# Side-chain replacements in a minibinder against a glutaredoxin domain-containing protein

The target was a glutaredoxin domain-containing protein from Pentapetalae.

Target sequence: MERVTKMVSERPVVIFSKSSCCMSHTIKTLLCDFGVNPAVHELDEIPRGRDIEQALSRLGCSPSVPAVFISGELVGGANEVMSLHLNRSLIPMLKKAGALWV

Starting binder sequence: SHGAREAEVMGALLFKAFLIAVELGSEKAIRKEIRRLAKKHKNLLKGDVEKHYQEMIDFFIENETEEGKKLTKRMLKLTDIVYEIVMEVIND

This is the structural model for those sequences.
């Protein structure tokens, strides 16, 4: 829990993902295509990734990845981020967080 | 990890389809761009494309909410289009 809180506070956009997860890559592609430079943590490739995954589950992330945080607050997974974009709310949120460049 | 790189391409293709659908609403434009990208990354699409397709389908079905029914319907259609084109490209 404490580690997740620290990780998500260090960058405007933080994504927890797995390299084997197609939906994680879908969301990474979305944000990168807009020019956002997210901090990406591949939980299947880092030490103690299972501990972080369990912490995300306790925060209500089901499935645990992808999990997207903006300005230290959980936005949700792939469905929630895509819904925000469909509703034209995602880019304004990224701009408010200072994540969008140009 | 060959599977990770294939997952990366499949995820990116689905998202590019989603972007074009939202911005242009043109299935023709979607198919053209997805075919271009699938050809560009053909070497990475040799593992288990059907597995990734099924994972995407299951994701949207299992995570559907009442408010999200329109999203689910759109994403299932886009996933089918991506799979169809990828299979055409790798079997060509």
């Amino acid at each position: 829990m404490e580690r997740v809180t620290k990780m998500v506070s260090e960058r405007p956009v933080v994504i927890f993902s797995k390299s084997s997860c197609c939906m994680s890559h879908t969301i990474k592609t979305l944000l990168c295509d807009f020019g956002v430079n997210p901090a990406v943590h591949e939980l299947d490739e880092i030490p103690r990734g299972r501990d972080i995954e369990q912490a995300l589950s306790r925060l209500g992330c089901s499935p645990s990845v992808p999990a997207v945080f903006i300005s230290g607050e959980l936005v949700g997974g792939a469905n929630e981020v895509m819904s925000l974009h469909l509703n034209r709310s995602l880019i304004p949120m990224l701009k408010k967080a200072g994540a969008l460049w140009v | 990890s060959h599977g990770a790189r294939e997952a990366e391409v499949m995820g990116a293709l689905l998202f590019k389809a989603f972007l074009i659908a939202v911005e242009l609403g043109s299935e023709k434009a979607i198919r053209k761009e997805i075919r271009r990208l699938a050809k560009k990354h053909k070497n990475l699409l040799k593992g288990d494309v059907e597995k990734h397709y099924q994972e995407m389908i299951d994701f949207f079905i299992e995570n559907e909410t009442e408010e999200g029914k329109k999203l689910t319907k759109r994403m299932l259609k886009l996933t089918d289009i991506v799979y169809e084109i990828v299979m055409e490209v790798i079997n060509d």

All structures and changes in binding were computed predictions for each variant, and none was measured.

(1) With V to Y at position 22 and N to Y at position 63, the binder was predicted to grip the target more loosely than the starting design did. Binder V22, in helix 1, had made a backbone hydrogen bond to target R88. Binder N63, in helix 3, had made another to target N79 while resting against P63. The variant could not be placed reliably, so crowding by either tyrosine was only a possible cause. The starting sequence remained the working design.

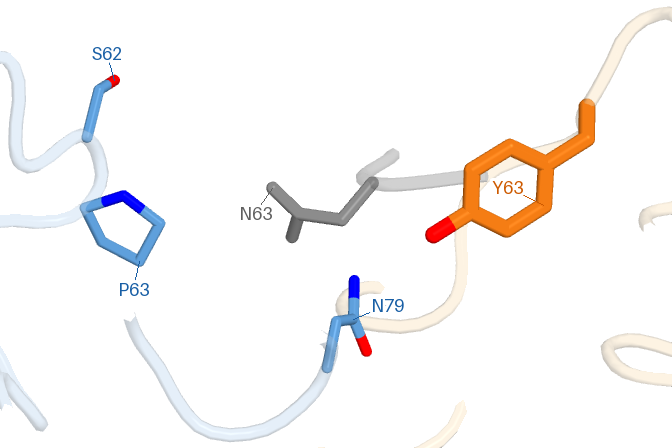
N to Y at position 63, overlaid on the earlier pose near target S62, P63 and N79, with the old side chain gray, the new one orange and target residues blue. In every panel, a dashed line is a polar contact in that particular model; the text goes by what most predictions agree on, which may be fewer bonds.

(2) Predicted affinity diminished with G to H at position 11 and F to W at position 60. The backbone of binder G11, in helix 1, had hydrogen-bonded to target T26, and binder F60, in helix 3, had lain against target M23 and M82. Either larger residue may have prevented a close approach, but no dependable pose emerged, and both were dropped.

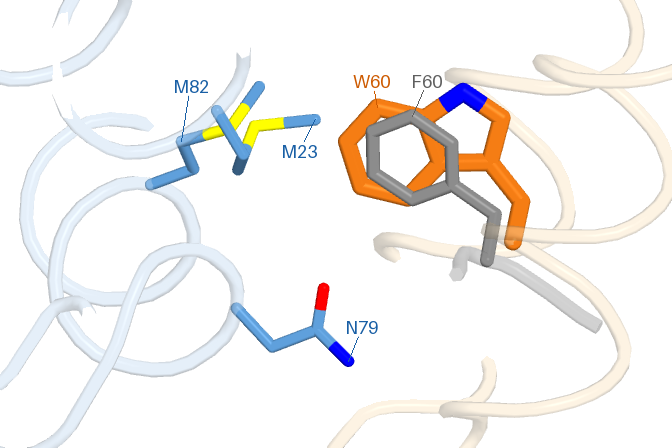
F to W at position 60, with target M23, N79 and M82.

(3) Following G to S at position 11 and E to Q at position 23, the target was predicted to be bound less well than by the working design, which was kept. Binder E23 had made no stable contact, and the variant's placement was uncertain. Even serine may have been too large where glycine met target T26, although that replacement was not tested alone.

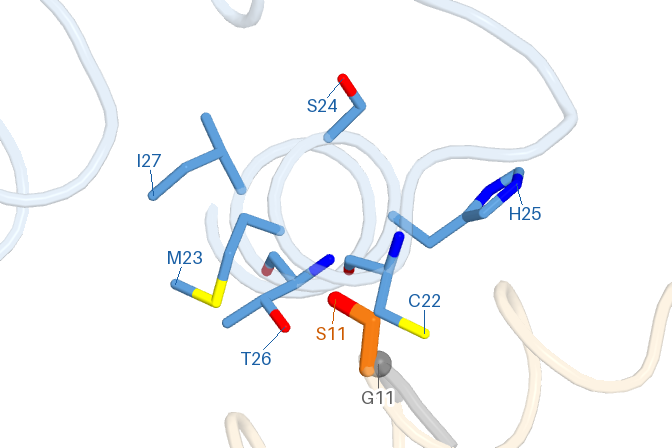
G to S at position 11, overlaid on the earlier pose beside target residues C22 through I27.

(4) With E to M at position 55, the binder's modelled hold stayed about the same. In helix 3, glutamate had only grazed target C22, whereas methionine packed against it. The nonpolar pairing was chemically reasonable but brought no evident benefit, and it was not adopted.

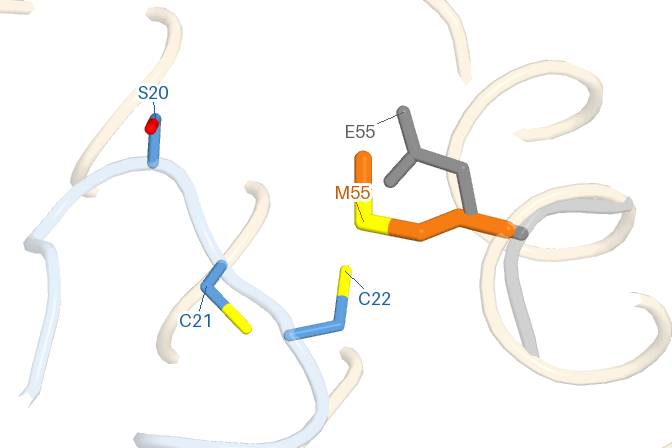
E to M at position 55, with target S20, C21 and C22.

(5) Once L to I at position 19 was introduced, binding was expected to increase. This helix 1 side chain shifted from target F34 to L30, and binder F60 gained contact with target N79. Isoleucine is the same size as leucine but branches nearer the backbone, so shape probably governed the fit to this hydrophobic patch. This became the working design.

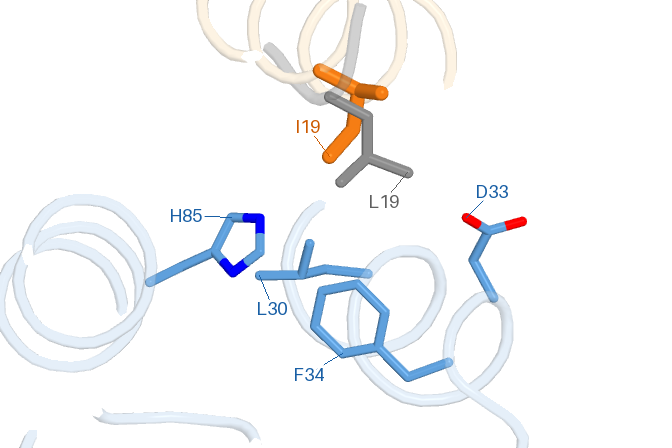
L to I at position 19, with target L30, D33, F34 and H85.

(6) After F to A at position 15 and A to Y at position 21, both in helix 1, the binder was predicted to grip far more tightly. Alanine kept the phenylalanine's contacts with target T26, T29 and L30 but not D33, which now formed a salt bridge with binder K16 and touched binder I19. Tyrosine reached target L86 from a position that had lacked steady contact. A few contacts were lost, including binder H52 with target C22. Removing bulk may have let the helix settle while the new ring covered a hydrophobic side chain, but the contributions could not be separated. Both replacements were carried forward.

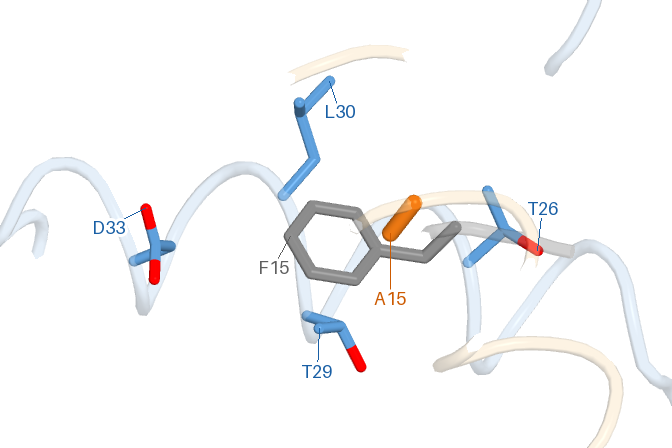
F to A at position 15, with target T26, T29, L30 and D33.

(7) Predicted affinity was retained with L to N at position 14 and M to L at position 75. Asparagine only brushed target M23 and T26, against which binder L14 had packed. In helix 4, the new leucine kept target M82 but lost L86. Fresh contacts from binder F18 to target L30 and H85 may have compensated. The working design was unchanged.

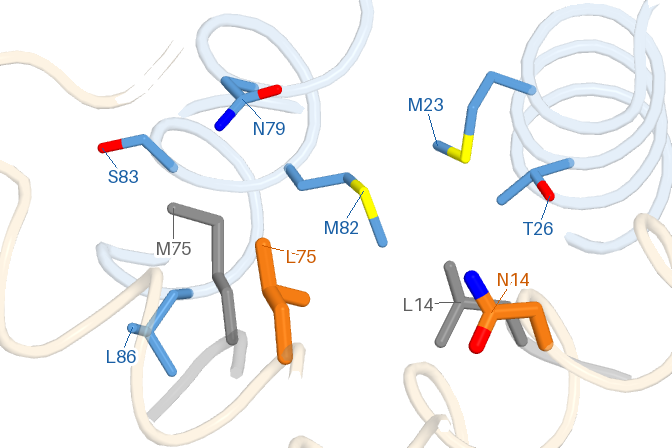
M to L at position 75 and L to N at position 14, with target M23, T26, M82 and L86.

(8) Following I to K at position 61, the target was expected to be bound less well. The helix 3 isoleucine had lightly touched target N79, while lysine found no steady partner, and binder F59 lost target P66. A positive charge may have been unwelcome at this edge of the interface, and isoleucine was kept.

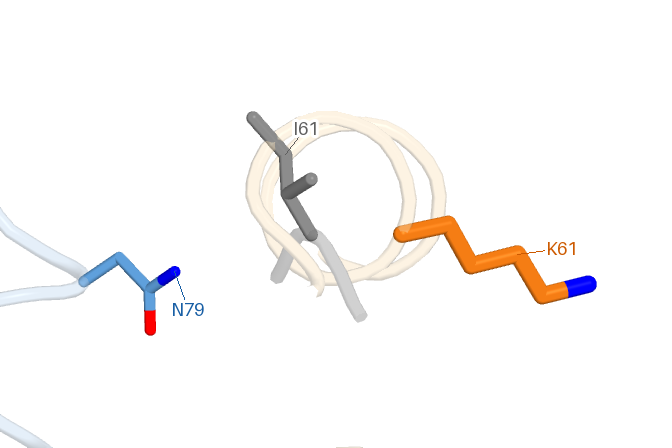
I to K at position 61, with target N79.

(9) When I to Q at position 61 was present, the computed hold was essentially unchanged. Glutamine skimmed target S62 as well as N79, and binder F59 added target C21 and V65. Tolerance of a neutral polar residue suggested that lysine's charge or length had mattered more than the loss of isoleucine. Glutamine was not carried forward.

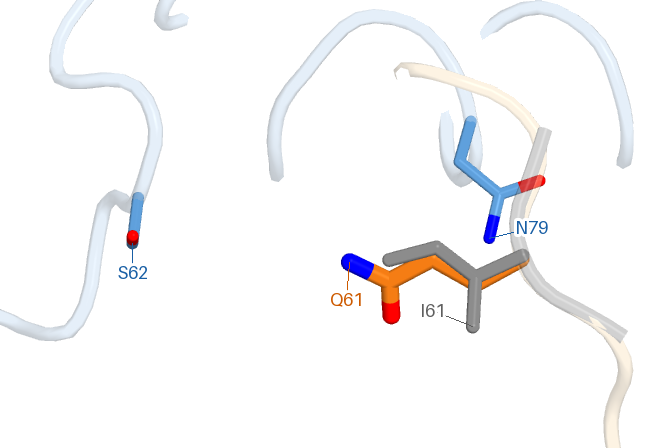
I to Q at position 61, with target S62 and N79.

(10) For the design with I to L at position 19 and I to K at position 61, binding was expected to decrease. Leucine touched target F34 in addition to L30 and D33, while lysine again lost the light contact with target N79. The result agreed with the earlier single replacements, which had favored isoleucine over each of these residues. Neither was kept.

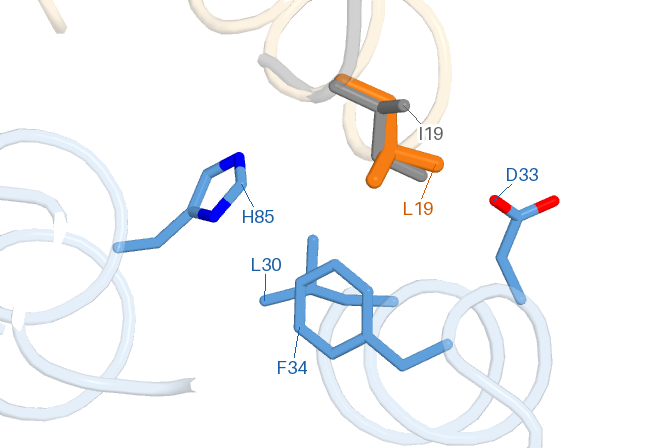
I to L at position 19, with target L30, D33, F34 and H85.

(11) With E to P at position 8 and F to Q at position 18, the predicted grip was looser than the working design's. Proline still lay against target H25. Glutamine kept the ring's contacts with target M82 and L86 and added a hydrogen bond to H85. Proline may have strained helix 1, or the amide may have suited the nonpolar surface less well. The pair was set aside.

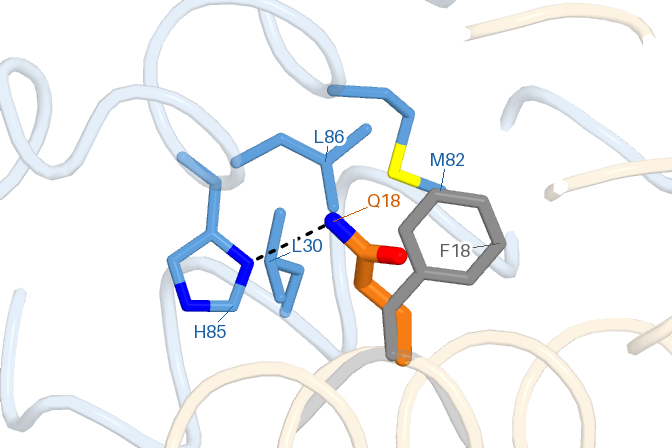
F to Q at position 18, with target L30, M82, H85 and L86.

(12) Computed affinity fell with L to W at position 14. Leucine had rested on target M23 and T26, whereas tryptophan kept T26 but exchanged M23 for M82. Contacts also shifted elsewhere, with binder A15 losing target L30 and binder V22 losing target R88. The large ring may have altered the seating of helix 1, and leucine stayed.

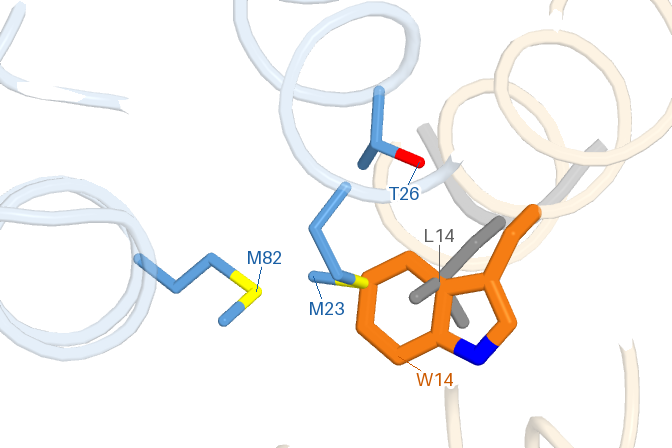
L to W at position 14, with target M23, T26 and M82.

(13) Following F to H at position 18 and E to N at position 55, the target was predicted to be bound about as well as by the working design. Histidine preserved the packing against target M82 and L86, suggesting that another flat ring could serve there. Asparagine gave up only a marginal contact with target C22. Neither was adopted.

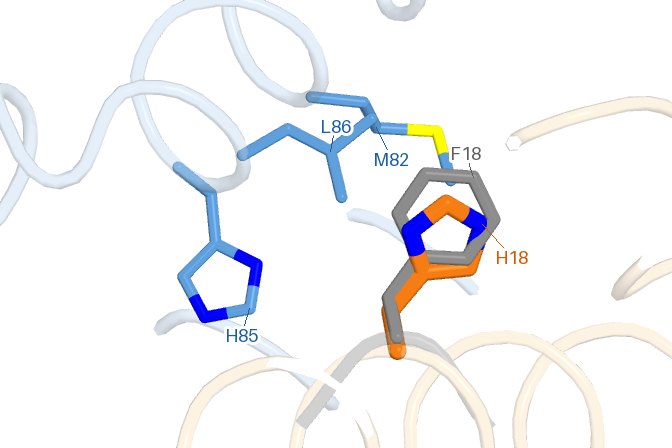
F to H at position 18, with target M82, H85 and L86.

(14) With E to K at position 8 and I to L at position 19 present, the modelled hold loosened. Lysine remained against target H25, leucine again added target F34, and binder F60 lost target M82. The earlier preference for isoleucine could have explained the decline, leaving the effect of the charge reversal unresolved. The working design stood.

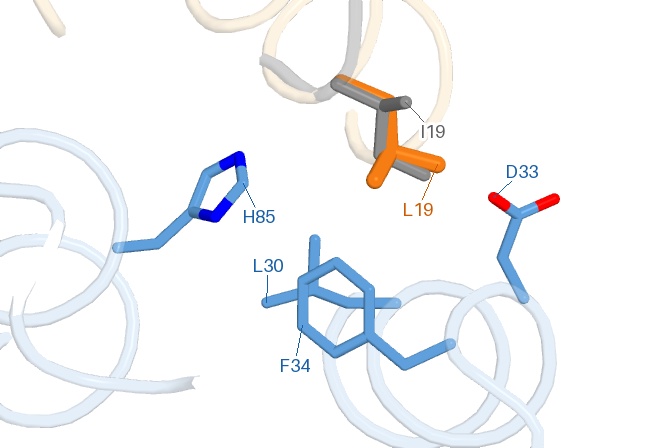
I to L at position 19, shown with target L30, D33, F34 and H85.

(15) Once G to V at position 11 and L to M at position 78 were introduced, binding was expected to decrease sharply. No reliable pose was obtained, and both were discarded. Binder L78, in helix 4, had scarcely reached target L86, whereas binder G11 had hydrogen-bonded to target T26 through its backbone. A branched valine plausibly blocked that approach, consistent with the other designs that lacked this glycine.

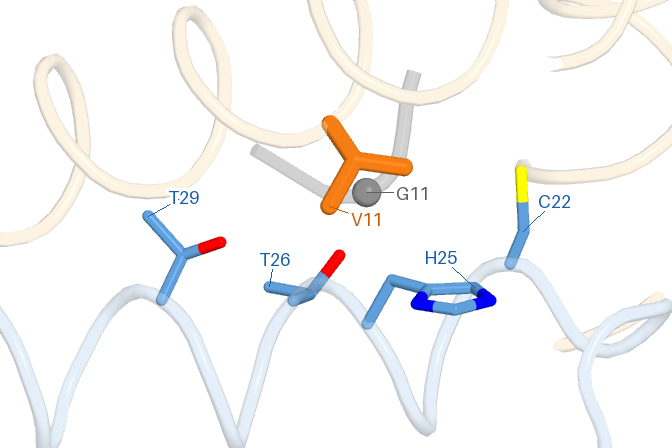
G to V at position 11, with target C22, H25, T26 and T29.

(16) After E to K at position 8 and A to L at position 15, the binder was predicted to grip far more loosely. Lysine kept target H25, and leucine kept target T26, T29 and L30. However, binder L14, I19 and Y21 lost target T26, D33 and L86, respectively. Bulk at position 15 may have propped the helix away, as inferred for phenylalanine, though lysine could have contributed. Neither was retained.

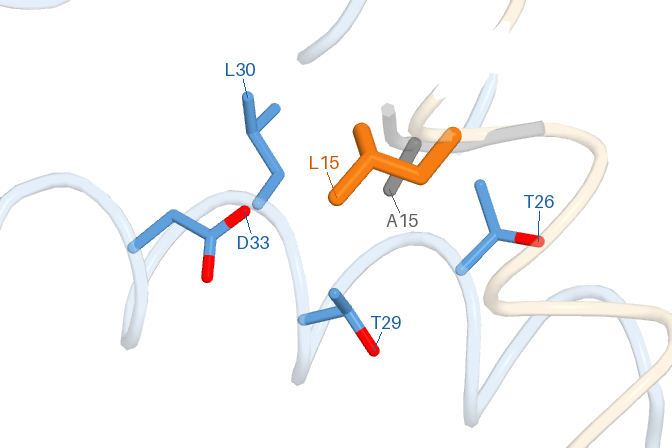
A to L at position 15, with target T26, T29, L30 and D33.

(17) Predicted affinity improved with G to N at position 68 and R to I at position 74. The loop glycine had made no steady contact, while asparagine lightly touched target N79 and S83. In helix 4, isoleucine lay against target L86 as arginine had, perhaps offering a better hydrophobic match. Among other shifts, binder F18 regained target H85 and binder Y21 lost target L86. Neither replacement could be credited alone, and both entered the working design.

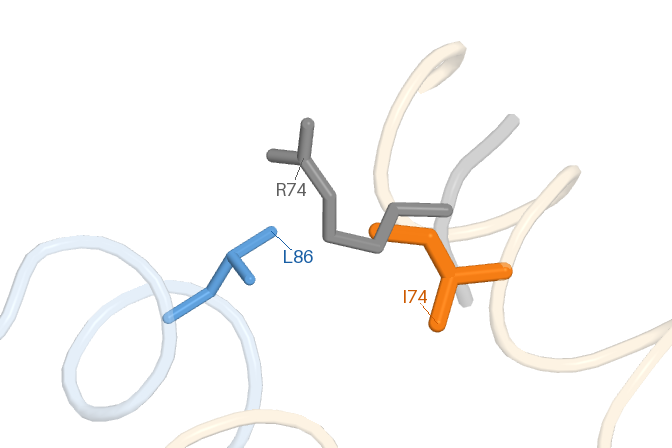
R to I at position 74, with target L86.

(18) Following E to D at position 8 and M to E at position 10, the target was predicted to be bound less well. Aspartate stayed against target H25 and added a hydrogen bond to it, while glutamate lost the methionine's faint contact with target C22. These contacts did not readily explain the decline, and neither replacement was kept.

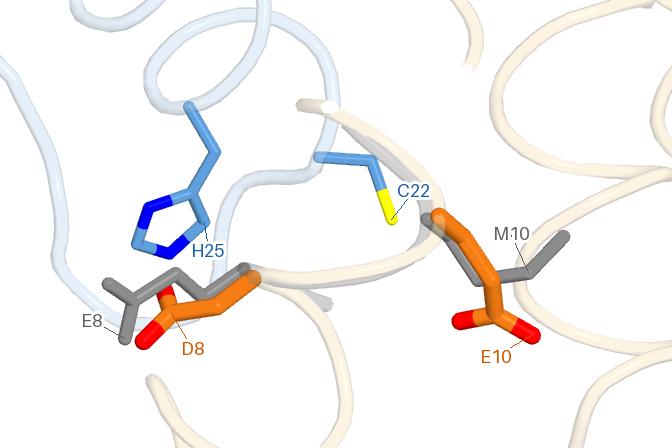
E to D at position 8 and M to E at position 10, with target C22 and H25.

Design 17 ranked best overall and was predicted to bind far better than the start, with a confidently modelled interface. It differed from the starting binder by A15, I19, Y21, N68 and I74.

Final binder sequence: SHGAREAEVMGALLAKAFIIYVELGSEKAIRKEIRRLAKKHKNLLKGDVEKHYQEMIDFFIENETEENKKLTKIMLKLTDIVYEIVMEVIND

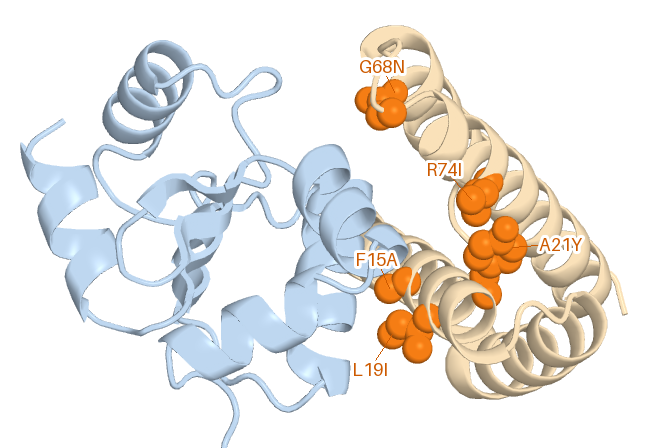
The final complex, with the target pale blue, the binder pale orange and side chains that differ from the start as orange spheres.

The predictions favored a binder whose helix 1 lay close along target T26, T29 and L30. This meant glycine at binder position 11 and alanine at 15, both inferred from paired replacements, and isoleucine at 19, which was tested alone. Nearby, binder K16 paired with target D33, and binder E8 rested on target H25. A medium-sized residue suited position 14, and a ring suited position 18, facing target M82.

In helix 3, the aromatic binder residues F59 and F60 covered target M23, while binder H52 and M56 met target C22. In helix 4, the nonpolar L71, I74 and M75 covered the target's M82 and L86 patch. Binder Y21, N68 and I74 were each favored only as part of a pair. The predictions argued against tryptophan at 14, leucine at 19 and lysine at 61 and, less directly, against a side chain at 11, bulk at 15, proline at 8 and paired tyrosines at 22 and 63. Overall, they appeared to favor a close fit over added bulk or extra hydrogen bonds.